The target is a HicB-like antitoxin domain-containing protein from Campylobacterales.

Target sequence: MKKNLDYYMNLDYEIIVKKVKPEDGAGWFAYYKDFKGVMGDGESADEALQSAQEAFKAFVTVMLESKESIAEPNEADKSLRINISMPERLVKKIDDFIAPLHLTRSAFLQKVAMKEIGA

Starting nanobody (VHH), numbered sequentially along the chain: QVQLQESGGGLVQAGGSLRLSCAASGNISSNTVMGWYRQAPGKEREFVAGIFGGGRVYADSVKGRFTISRDNAKNTVYLQMNSLKPEDTAVYYCAAIDALTQERYWGQGTQVTVSS

In silico complex, binder last:
């Protein structure tokens, strides 16, 4: 089954709805967290949300027509903070290894884990 | 069947403004996204802006400088182009895309040339 407009419109994207500060005008503003430039406004929260969803419909339509991929909300790829224990000497070896590569510990550990599991 | 007619192109100095119009005729469904694409010489046609209902979407390269709008009574879509750059030089095409079927209609294009 092809991923069509209805498929994307029914995915669990995060939409942020905010009241506009008085100094910046009046009304409400909404946007899709995962898509730069997919946003809407209105005189109420409901209206702003509807406007943002209409913008998303336009976005999906254009992307599907161009046969470009559309990022999906991926709960499994969200960053999860975990606590681990490692020998101090191993941590120092890791830090020395990654320093000239400009990697964080987190980025290095993810890279090695993905390589080992074949992902 | 949908027919699209662009107008408003021309020659403009960098930093200037132009307003493009696209008059649509025929049976335009309520699921139709209207928009603008552009094609520079030797490049592929690229998306510029789209509008559906009150929702608008823009390519990153034009965000903050271009504004798409619609007059439903006239079946006309506009592209207000401000702070134009030589890189904006292209043939601009109006497009109508059915969101459900992906059926697409193009206008004939209007030339926009931005000189330094």
């Amino acid at each position: 089954m092809k991923k069509n407009l209805d498929y994307y419109m029914n995915l669990d994207y995060e939409i942020i709805v905010k009241k506009v500060k008085p100094e910046d005008g009046a009304g409400w503003f909404a946007y899709y967290k995962d898509f730069k430039g997919v946003m809407g406004d209105g005189e109420s929260a409901d209206e702003a949300l509807q406007s943002a969803q209409e913008a998303f419909k336009a976005f999906v339509t254009v992307m599907l027509e161009s046969k470009e991929s559309i990022a999906e909300p991926n709960e499994a790829d969200k960053s999860l903070r975990i606590n681990i224990s490692m020998p101090e000497r191993l941590v120092k070896k890791i830090d020395d290894f990654i320093a000239p590569l400009h990697l964080t510990r987190s980025a290095f550990l993810q890279k090695v884990a993905m390589k080992e599991i074949g992902a | 069947q949908v027919q699209l007619q662009e107008s408003g192109g021309g020659l403009v100095q960098a930093g200037g403004s132009l307003r493009l119009s696209c008059a649509a005729s025929g049976n335009i469904s309520s699921n139709t996204v209207m928009g603008w694409y552009r094609q520079a010489p030797g490049k592929e046609r690229e998306f510029v802006a789209g509008i559906f209902g009150g929702g608008r979407v823009y390519a990153d390269s034009v965000k903050g400088r271009f504004t798409i709008s619609r007059d439903n009574a006239k079946n006309t879509v506009y592209l207000q182009m401000n702070s134009l750059k030589p890189e904006d030089t292209a043939v601009y095409y109006c497009a109508a895309i059915d969101a459900l079927t992906q059926e697409r209609y193009w206008g004939q294009g209007t030339q926009v040339t931005v000189s330094s």

All structures and binding changes here are a computational model's predictions, not observations.

The first mutant is Gly55Tyr/Val57His, in the binder's CDR2. Gly55 grazes target Ser51, Glu54 and Ala55, and Val57 rests on target Ala58 and Phe59. The predicted verdict is a loss, so the starting design remains the baseline. The model finds no reliable pose. A ring may not fit so near the target helix, or histidine may be too polar for valine's site.

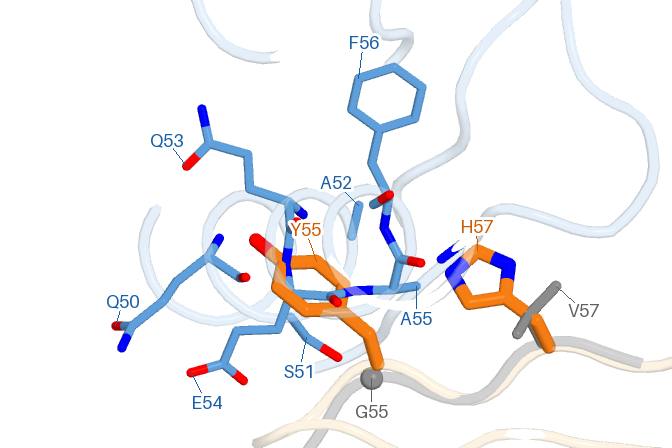
Gly55Tyr/Val57His laid onto the baseline pose, with old side chains gray, new ones orange and target residues, including Glu54, Ala55 and Phe59, blue. Throughout, dashed lines are the polar contacts of just the one model drawn; the description keeps to bonds found in a majority of the models.

Ile97Leu changes a CDR3 residue lying against target Thr61 and Glu65. Predicted affinity goes down, and the binder's placement becomes uncertain. As the two side chains are equal in size, shape probably matters: isoleucine branches nearer the backbone.

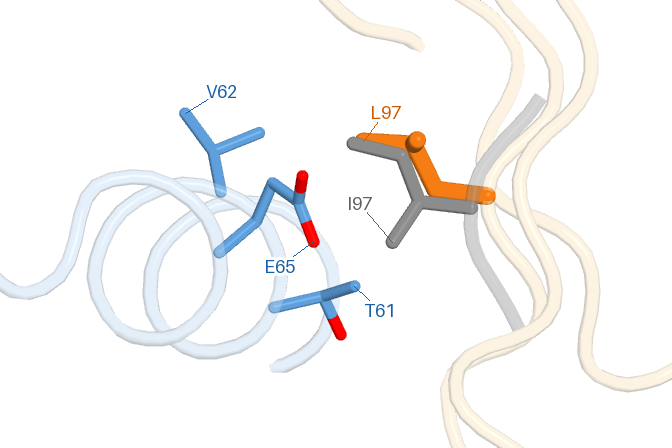
Ile97Leu beside target Thr61, Val62 and Glu65.

Gly53Ala/Arg56Lys alters two marginal CDR2 contacts, Gly53 with target Glu54 and Arg56 with target Gly37, Met39 and Ala55. By the model's reckoning, the mutant binds about as well as the baseline, which is kept. The pose changes and neither new residue holds a steady contact, suggesting there was little to lose.

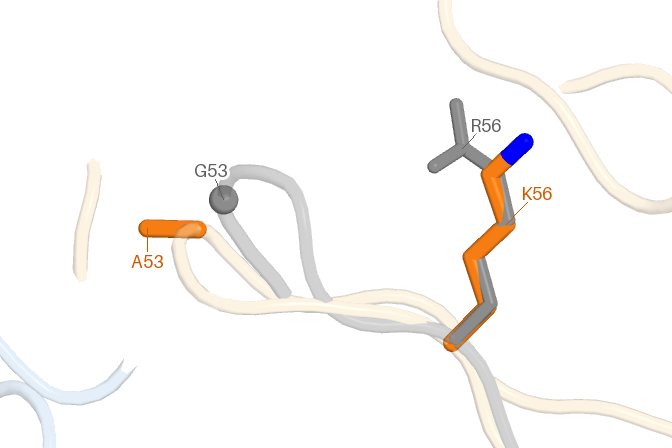
Gly53Ala/Arg56Lys, with the old binder laid onto the new pose and no target residue near enough to draw.

In Val33Leu/Gln102Leu, the CDR1 valine starts against target Ala58 and Thr61, while the CDR3 glutamine touches target Leu64 and hydrogen-bonds to the backbone of target Glu65. The computed verdict is neutral, and the baseline stands. Leu33 additionally reaches target Val62, and Leu102 keeps only the Leu64 contact. Binder Asn31 loses its hydrogen bond to target Lys57, and binder Phe52 leaves target Glu54, so gains and losses may cancel.

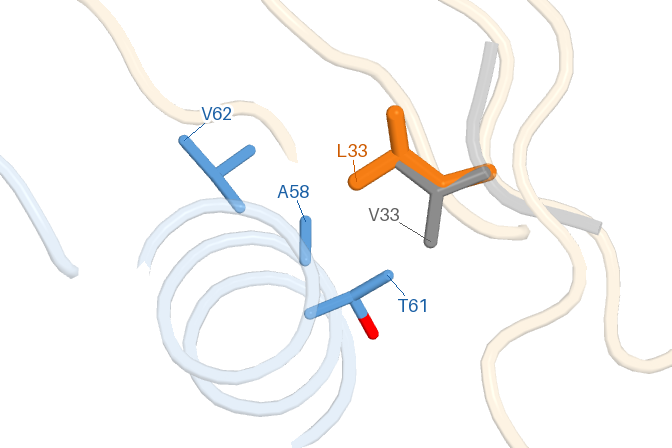
Val33Leu with target Ala58, Thr61 and Val62.

Ile97Leu/Ala99Leu changes two CDR3 residues that share target Thr61, with Ile97 also meeting target Glu65. Predicted affinity falls, and no dependable pose emerges. Ile97Leu is unfavorable alone, so the effect of Leu99 is unclear.

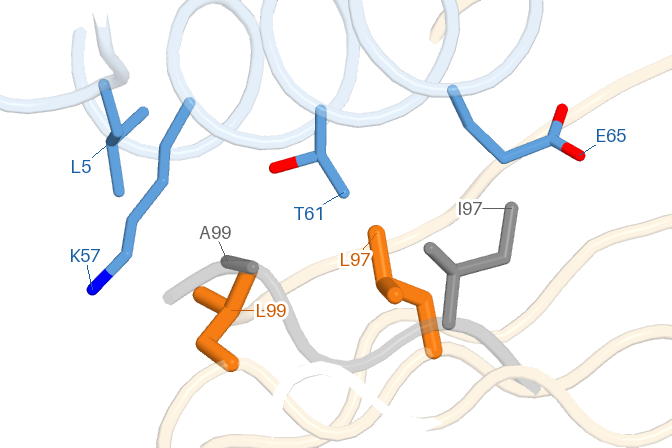
Ile97Leu/Ala99Leu laid onto the baseline pose near target Lys57, Thr61 and Glu65.

Ile51Phe/Gly53Ala enlarges CDR2 residues that only brush target Ala58 and Glu54, respectively. The model rates this a weaker binder than the baseline and cannot place it confidently. Ala53 has appeared in a neutral pair, so suspicion leans toward the bulky phenylalanine.

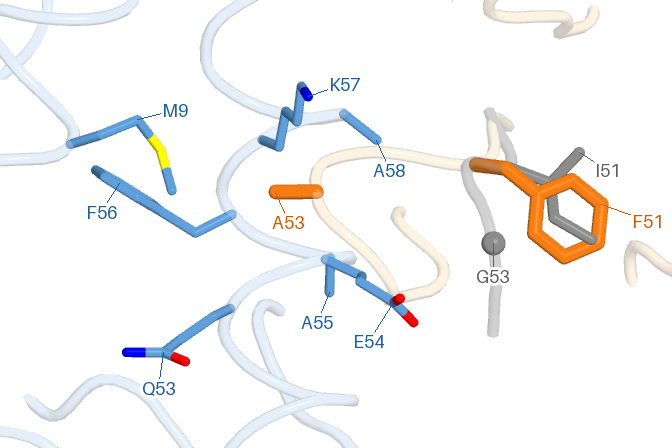
Ile51Phe/Gly53Ala laid onto the baseline pose near target Glu54 and Ala58.

Next is Gly54Ser/Ala99Ser. The backbone of Gly54 in CDR2 hydrogen-bonds to target Glu54, and Ala99 sits against target Thr61. The predicted verdict is a gain, making this the new baseline. Ser54 retains the backbone bond and adds side-chain hydrogen bonds to target Ser51 and Glu54, while Ser99 stays on Thr61. Replacing a flexible glycine with a small polar residue may steady the loop, though neither mutation is tested alone.

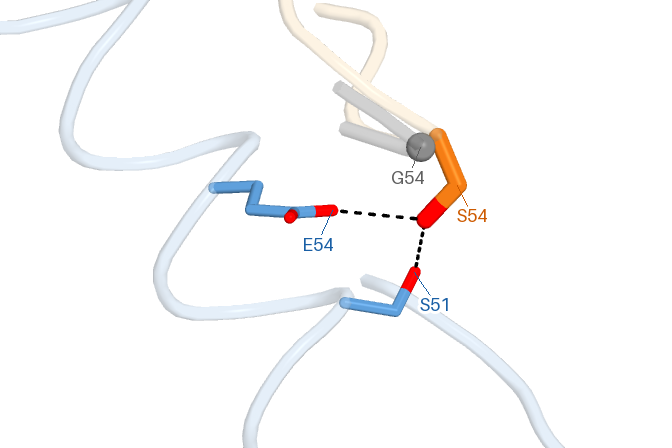
Gly54Ser with target Ser51 and Glu54.

Phe52Trp/Ile97Thr changes the CDR2 ring lying across target Glu54, Lys57 and Ala58, and the isoleucine on target Thr61 and Glu65. Predicted affinity drops sharply, with no trustworthy pose. Tryptophan may crowd the helix, and threonine, though branched like isoleucine, offers less nonpolar surface.

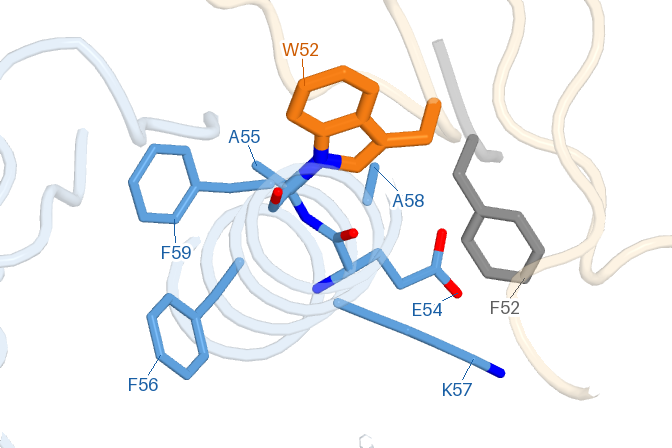
Phe52Trp beside target Glu54, Lys57 and Ala58.

Gly55Tyr/Gln102Tyr replaces the glycine skimming target Ser51, Glu54 and Ala55, and the glutamine bonded to the backbone of target Glu65. By the model's reckoning, it is a far weaker binder than the baseline. Its pose is unresolved, as with the earlier Tyr55 mutant, which hints at crowding there without clearing Tyr102.

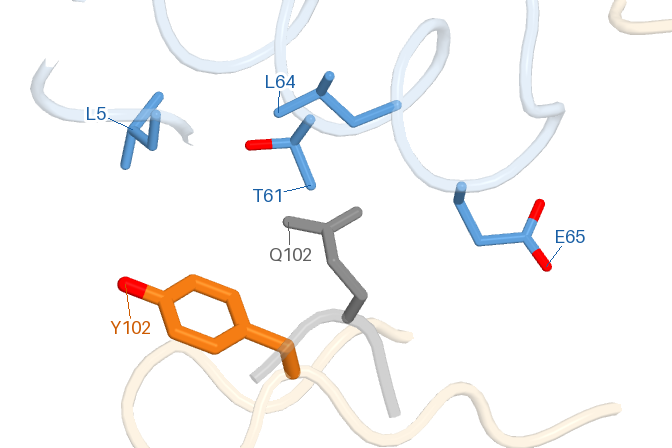
Gln102Tyr laid onto the baseline pose near target Thr61, Leu64 and Glu65.

Ser54Asn/Ser99Ala swaps out the serine bonded to target Ser51 and Glu54 and the one touching target Thr61. The computed verdict is neutral, and the baseline keeps both serines. Asn54 makes only the backbone bond to target Glu54, and Ala99 still meets Thr61. The hydroxyls therefore seem dispensable, and simply having a small polar residue in place of Gly54 may matter more.

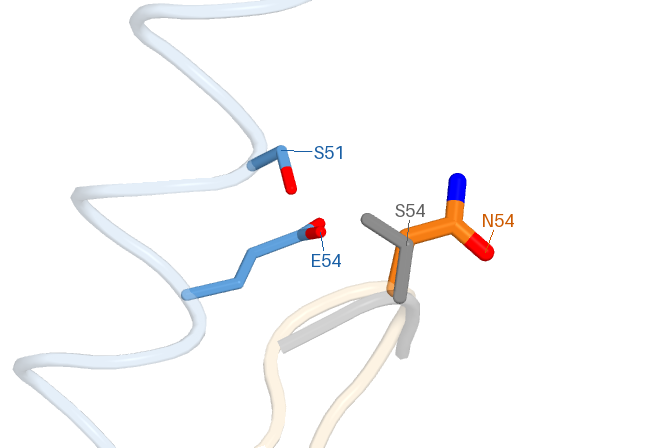
Ser54Asn with target Ser51 and Glu54.

Gln102Leu, now alone, removes the amide that hydrogen-bonds to the backbone of target Glu65. Predicted affinity rises greatly, and the mutant becomes the baseline. Leu102 settles against target Leu64, and binder Ser54 gains a backbone hydrogen bond to target Ser51. Pairing two leucines is probably worth more than a polar bond that water can replace. In hindsight, Val33Leu may have masked this benefit, although the background differed.

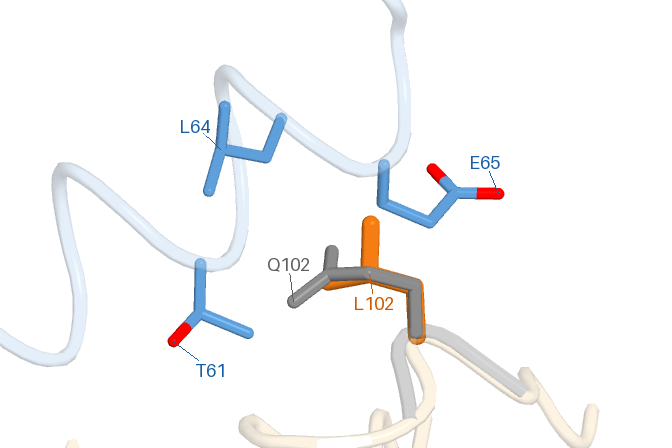
Gln102Leu with target Thr61, Leu64 and Glu65.

Arg56Lys/Leu102Gln changes the arginine loosely adjoining target Gly37, Met39 and Ala55, and the leucine on target Leu64. The model judges it a much weaker binder than the baseline. Lys56 is as peripheral as arginine, while Gln102 touches Leu64 and regains the bond to target Glu65. Losing leucine's hydrophobic contact is the likely cost, given the preceding mutant.

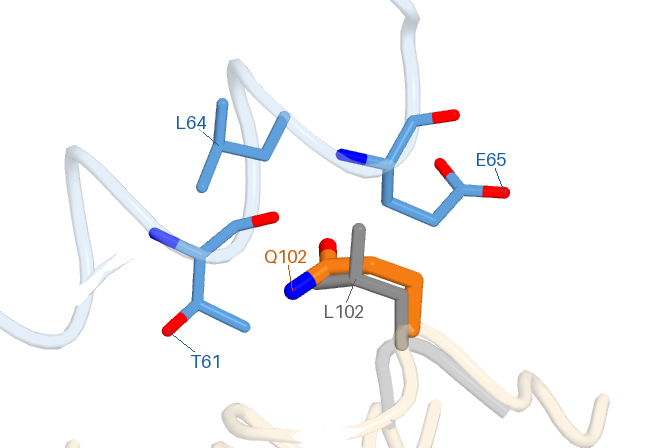
Leu102Gln with target Thr61, Leu64 and Glu65.

Ser54Asn/Arg56Pro replaces the serine bonded to target Ser51 and Glu54, along with the same lightly engaged arginine. The predicted verdict is a large loss, with no convincing pose. Asn54 was tolerated earlier, so proline, which restricts the backbone and lacks an amide hydrogen, is the likelier cause.

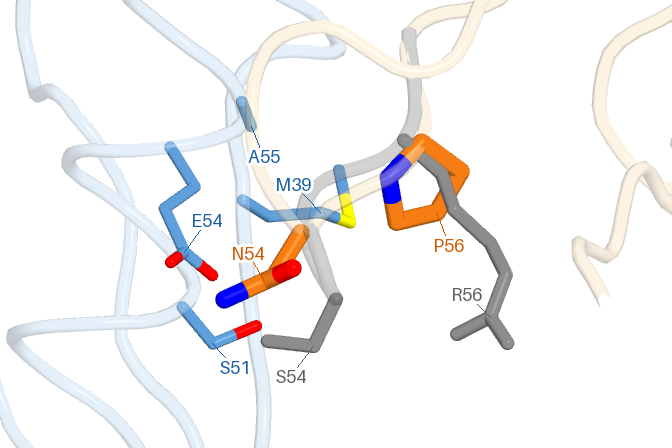
Ser54Asn/Arg56Pro laid onto the baseline pose near target Met39, Ser51 and Glu54.

In Arg56Tyr/Arg104Lys, Arg56 starts at the fringe of target Gly37, Met39 and Ala55, while Arg104 in CDR3 lies against target Glu65 in a salt bridge. Predicted affinity goes up, and both mutations enter the baseline. Tyr56 lies along the target strand from Met39 through Gly40 to Asp41, pairing backbones with Met39 and hydrogen-bonding to Asp41. Lys104 preserves the salt bridge. Binder Val57, Tyr58 and Ile97 gain contacts with target Val38, Met39 and Val62, respectively. Closer engagement of the strand plausibly explains the pair's gain.

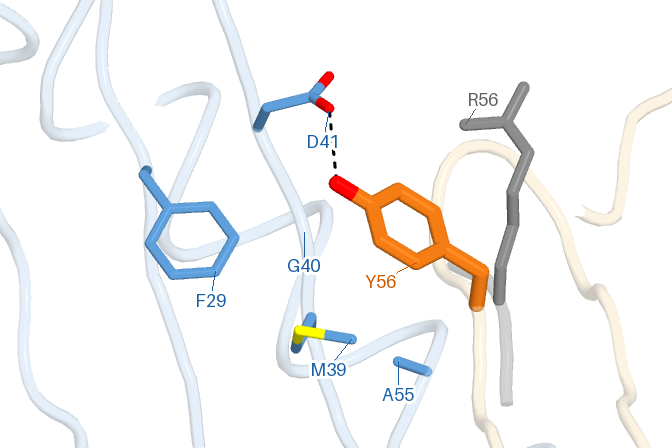
Arg56Tyr with target Met39, Gly40 and Asp41.

Tyr56Gly removes the ring covering target Met39, Gly40 and Asp41. By the model's reckoning, this binds far more weakly than the baseline, and its position is uncertain. Glycine could in principle still pair backbones, so the lost side chain or added flexibility is probably responsible.

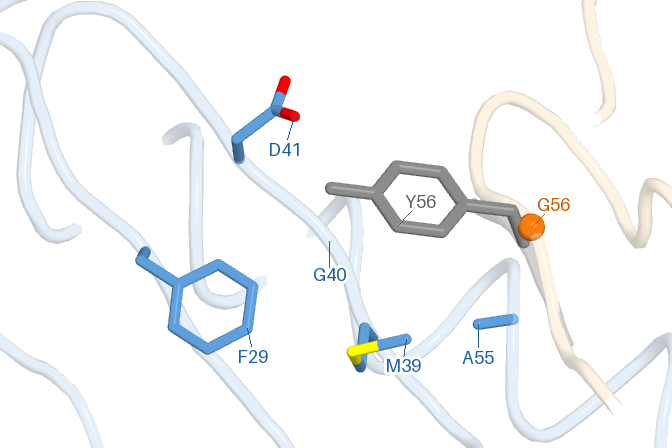
Tyr56Gly laid onto the baseline pose near target Met39, Gly40 and Asp41.

Gly55Leu/Val57Ser alters a glycine just reaching target Met39, Ser51, Glu54 and Ala55, and a valine nestled against target Val38, Ala55 and Phe59. The computed verdict is a heavy loss, without a reliable pose. Leucine may lack room, and serine is a poor match for that hydrophobic patch, but the effects cannot be separated.

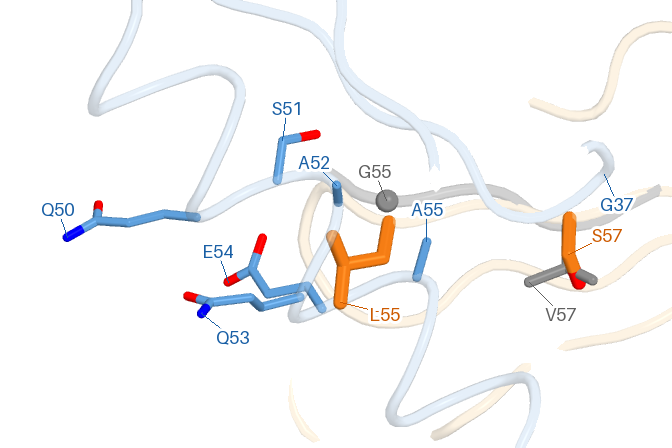
Gly55Leu/Val57Ser laid onto the baseline pose near target Gly37, Ser51, Glu54 and Ala55.

Phe52Tyr/Leu102Ile adds a hydroxyl to the ring on target Glu54, Lys57 and Ala58, and reshapes the side chain on target Leu64. Predicted affinity falls steeply. Tyr52 hydrogen-bonds to target Lys57 but leaves Ala58, Ile102 touches target Leu64 and Glu65, and binder Ile97 loses target Val62. Poorer nonpolar packing may contribute, though the contacts hardly explain so large a drop.

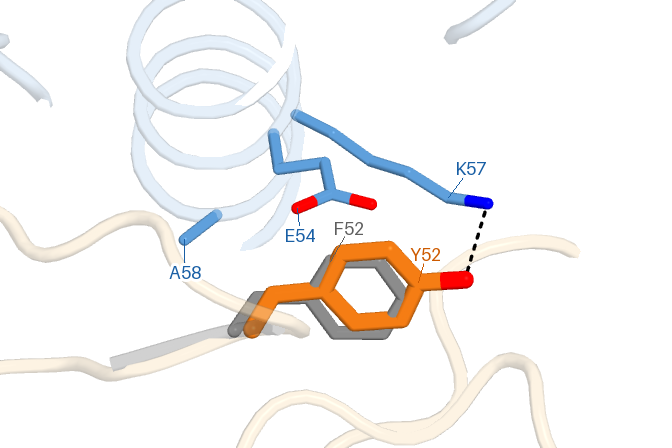
Phe52Tyr with target Glu54, Lys57 and Ala58.

Phe52Leu/Tyr58Gln replaces that same phenylalanine and a CDR2 tyrosine that touches target Met39 and pairs backbones with target Gly37. The model rates it a stronger binder, and it becomes the baseline. Leu52 holds target Lys57 and Ala58, Gln58 keeps the tyrosine's contacts, and binder Asn31 hydrogen-bonds to target Lys57. Binder Tyr56, Val57 and Lys63 lose their packing against target Asp41, Val38 and Met39, respectively. Smaller side chains may let the binder seat better, but either mutation could be responsible.

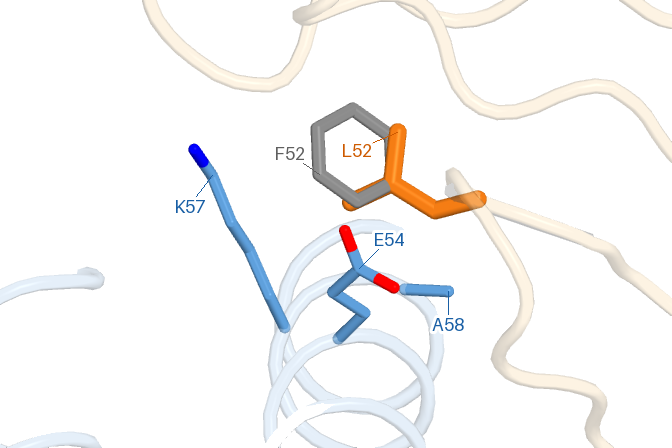
Phe52Leu with target Glu54, Lys57 and Ala58.

Tyr56Arg restores arginine where tyrosine covers target Met39 and Gly40 and bonds to the Met39 backbone and to Asp41. The predicted verdict is a loss, so tyrosine stays. Arg56 forms a salt bridge with target Asp41 but gives up the packing and backbone pairing. Binder Gln58 also leaves target Met39, and binder Ile97 leaves target Val62. A charge pair apparently cannot replace a close fit along the strand.

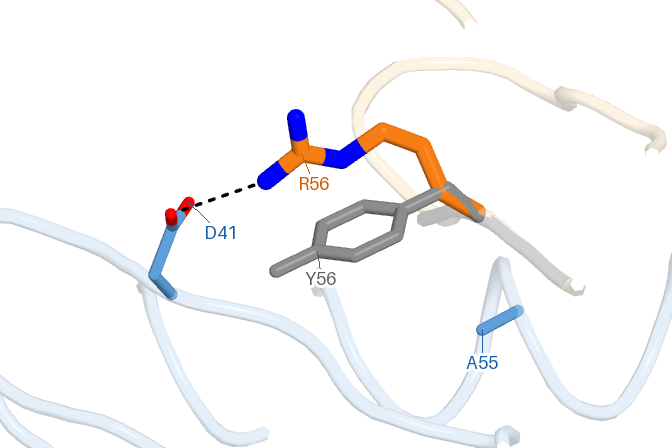
Tyr56Arg near target Asp41 and Ala55, with the old binder laid onto the new pose.

The best design carries Phe52Leu/Gly54Ser/Arg56Tyr/Tyr58Gln/Ala99Ser/Gln102Leu/Arg104Lys. Its interface is modelled with confidence, and it is predicted to bind far better than the starting nanobody.

Final sequence: QVQLQESGGGLVQAGGSLRLSCAASGNISSNTVMGWYRQAPGKEREFVAGILGSGYVQADSVKGRFTISRDNAKNTVYLQMNSLKPEDTAVYYCAAIDSLTLEKYWGQGTQVTVSS

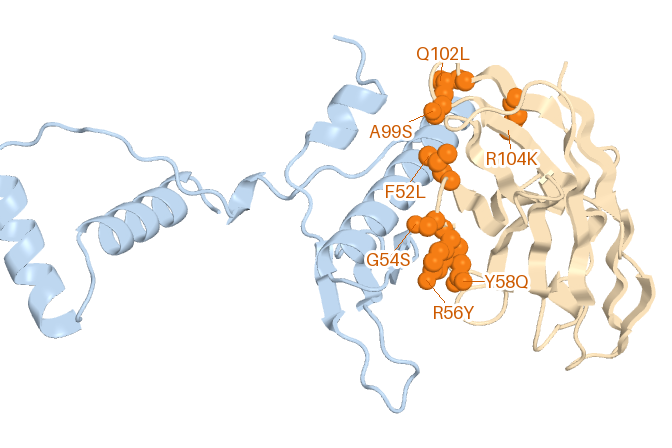
The final complex, with the target pale blue, the binder pale orange and side chains that differ from the start as orange spheres.

The predictions favor a binder that holds both the target helix from Ser51 to Glu65 and the stretch from Gly37 to Asp41. The clearest preferences, each isolated by a single mutation, are leucine at binder position 102, against target Leu64, and tyrosine at 56, along target Met39 and Gly40 and bonded to Asp41. The backbones of binder residues 56 and 58 pair with target Met39 and Gly37.

Along the helix, the favored design uses mostly moderate-sized nonpolar side chains: binder Val33, Leu52, Val57 and Ile97, with framework Phe47, cover target Ala55, Ala58, Phe59, Thr61 and Val62. Polar contacts flank them, with a small polar residue at binder position 54 for target Glu54, binder Asn31 for target Lys57, and a positive charge at binder position 104 for target Glu65. Alanine and serine both appear acceptable at 99.

In the binder, the predictions argue against leucine at 97, glutamine at 102, and glycine or arginine at 56. On the weaker evidence of paired mutations, they also discourage bulk at 51 and 55, tyrosine or tryptophan at 52, proline at 56 and polar residues at 57.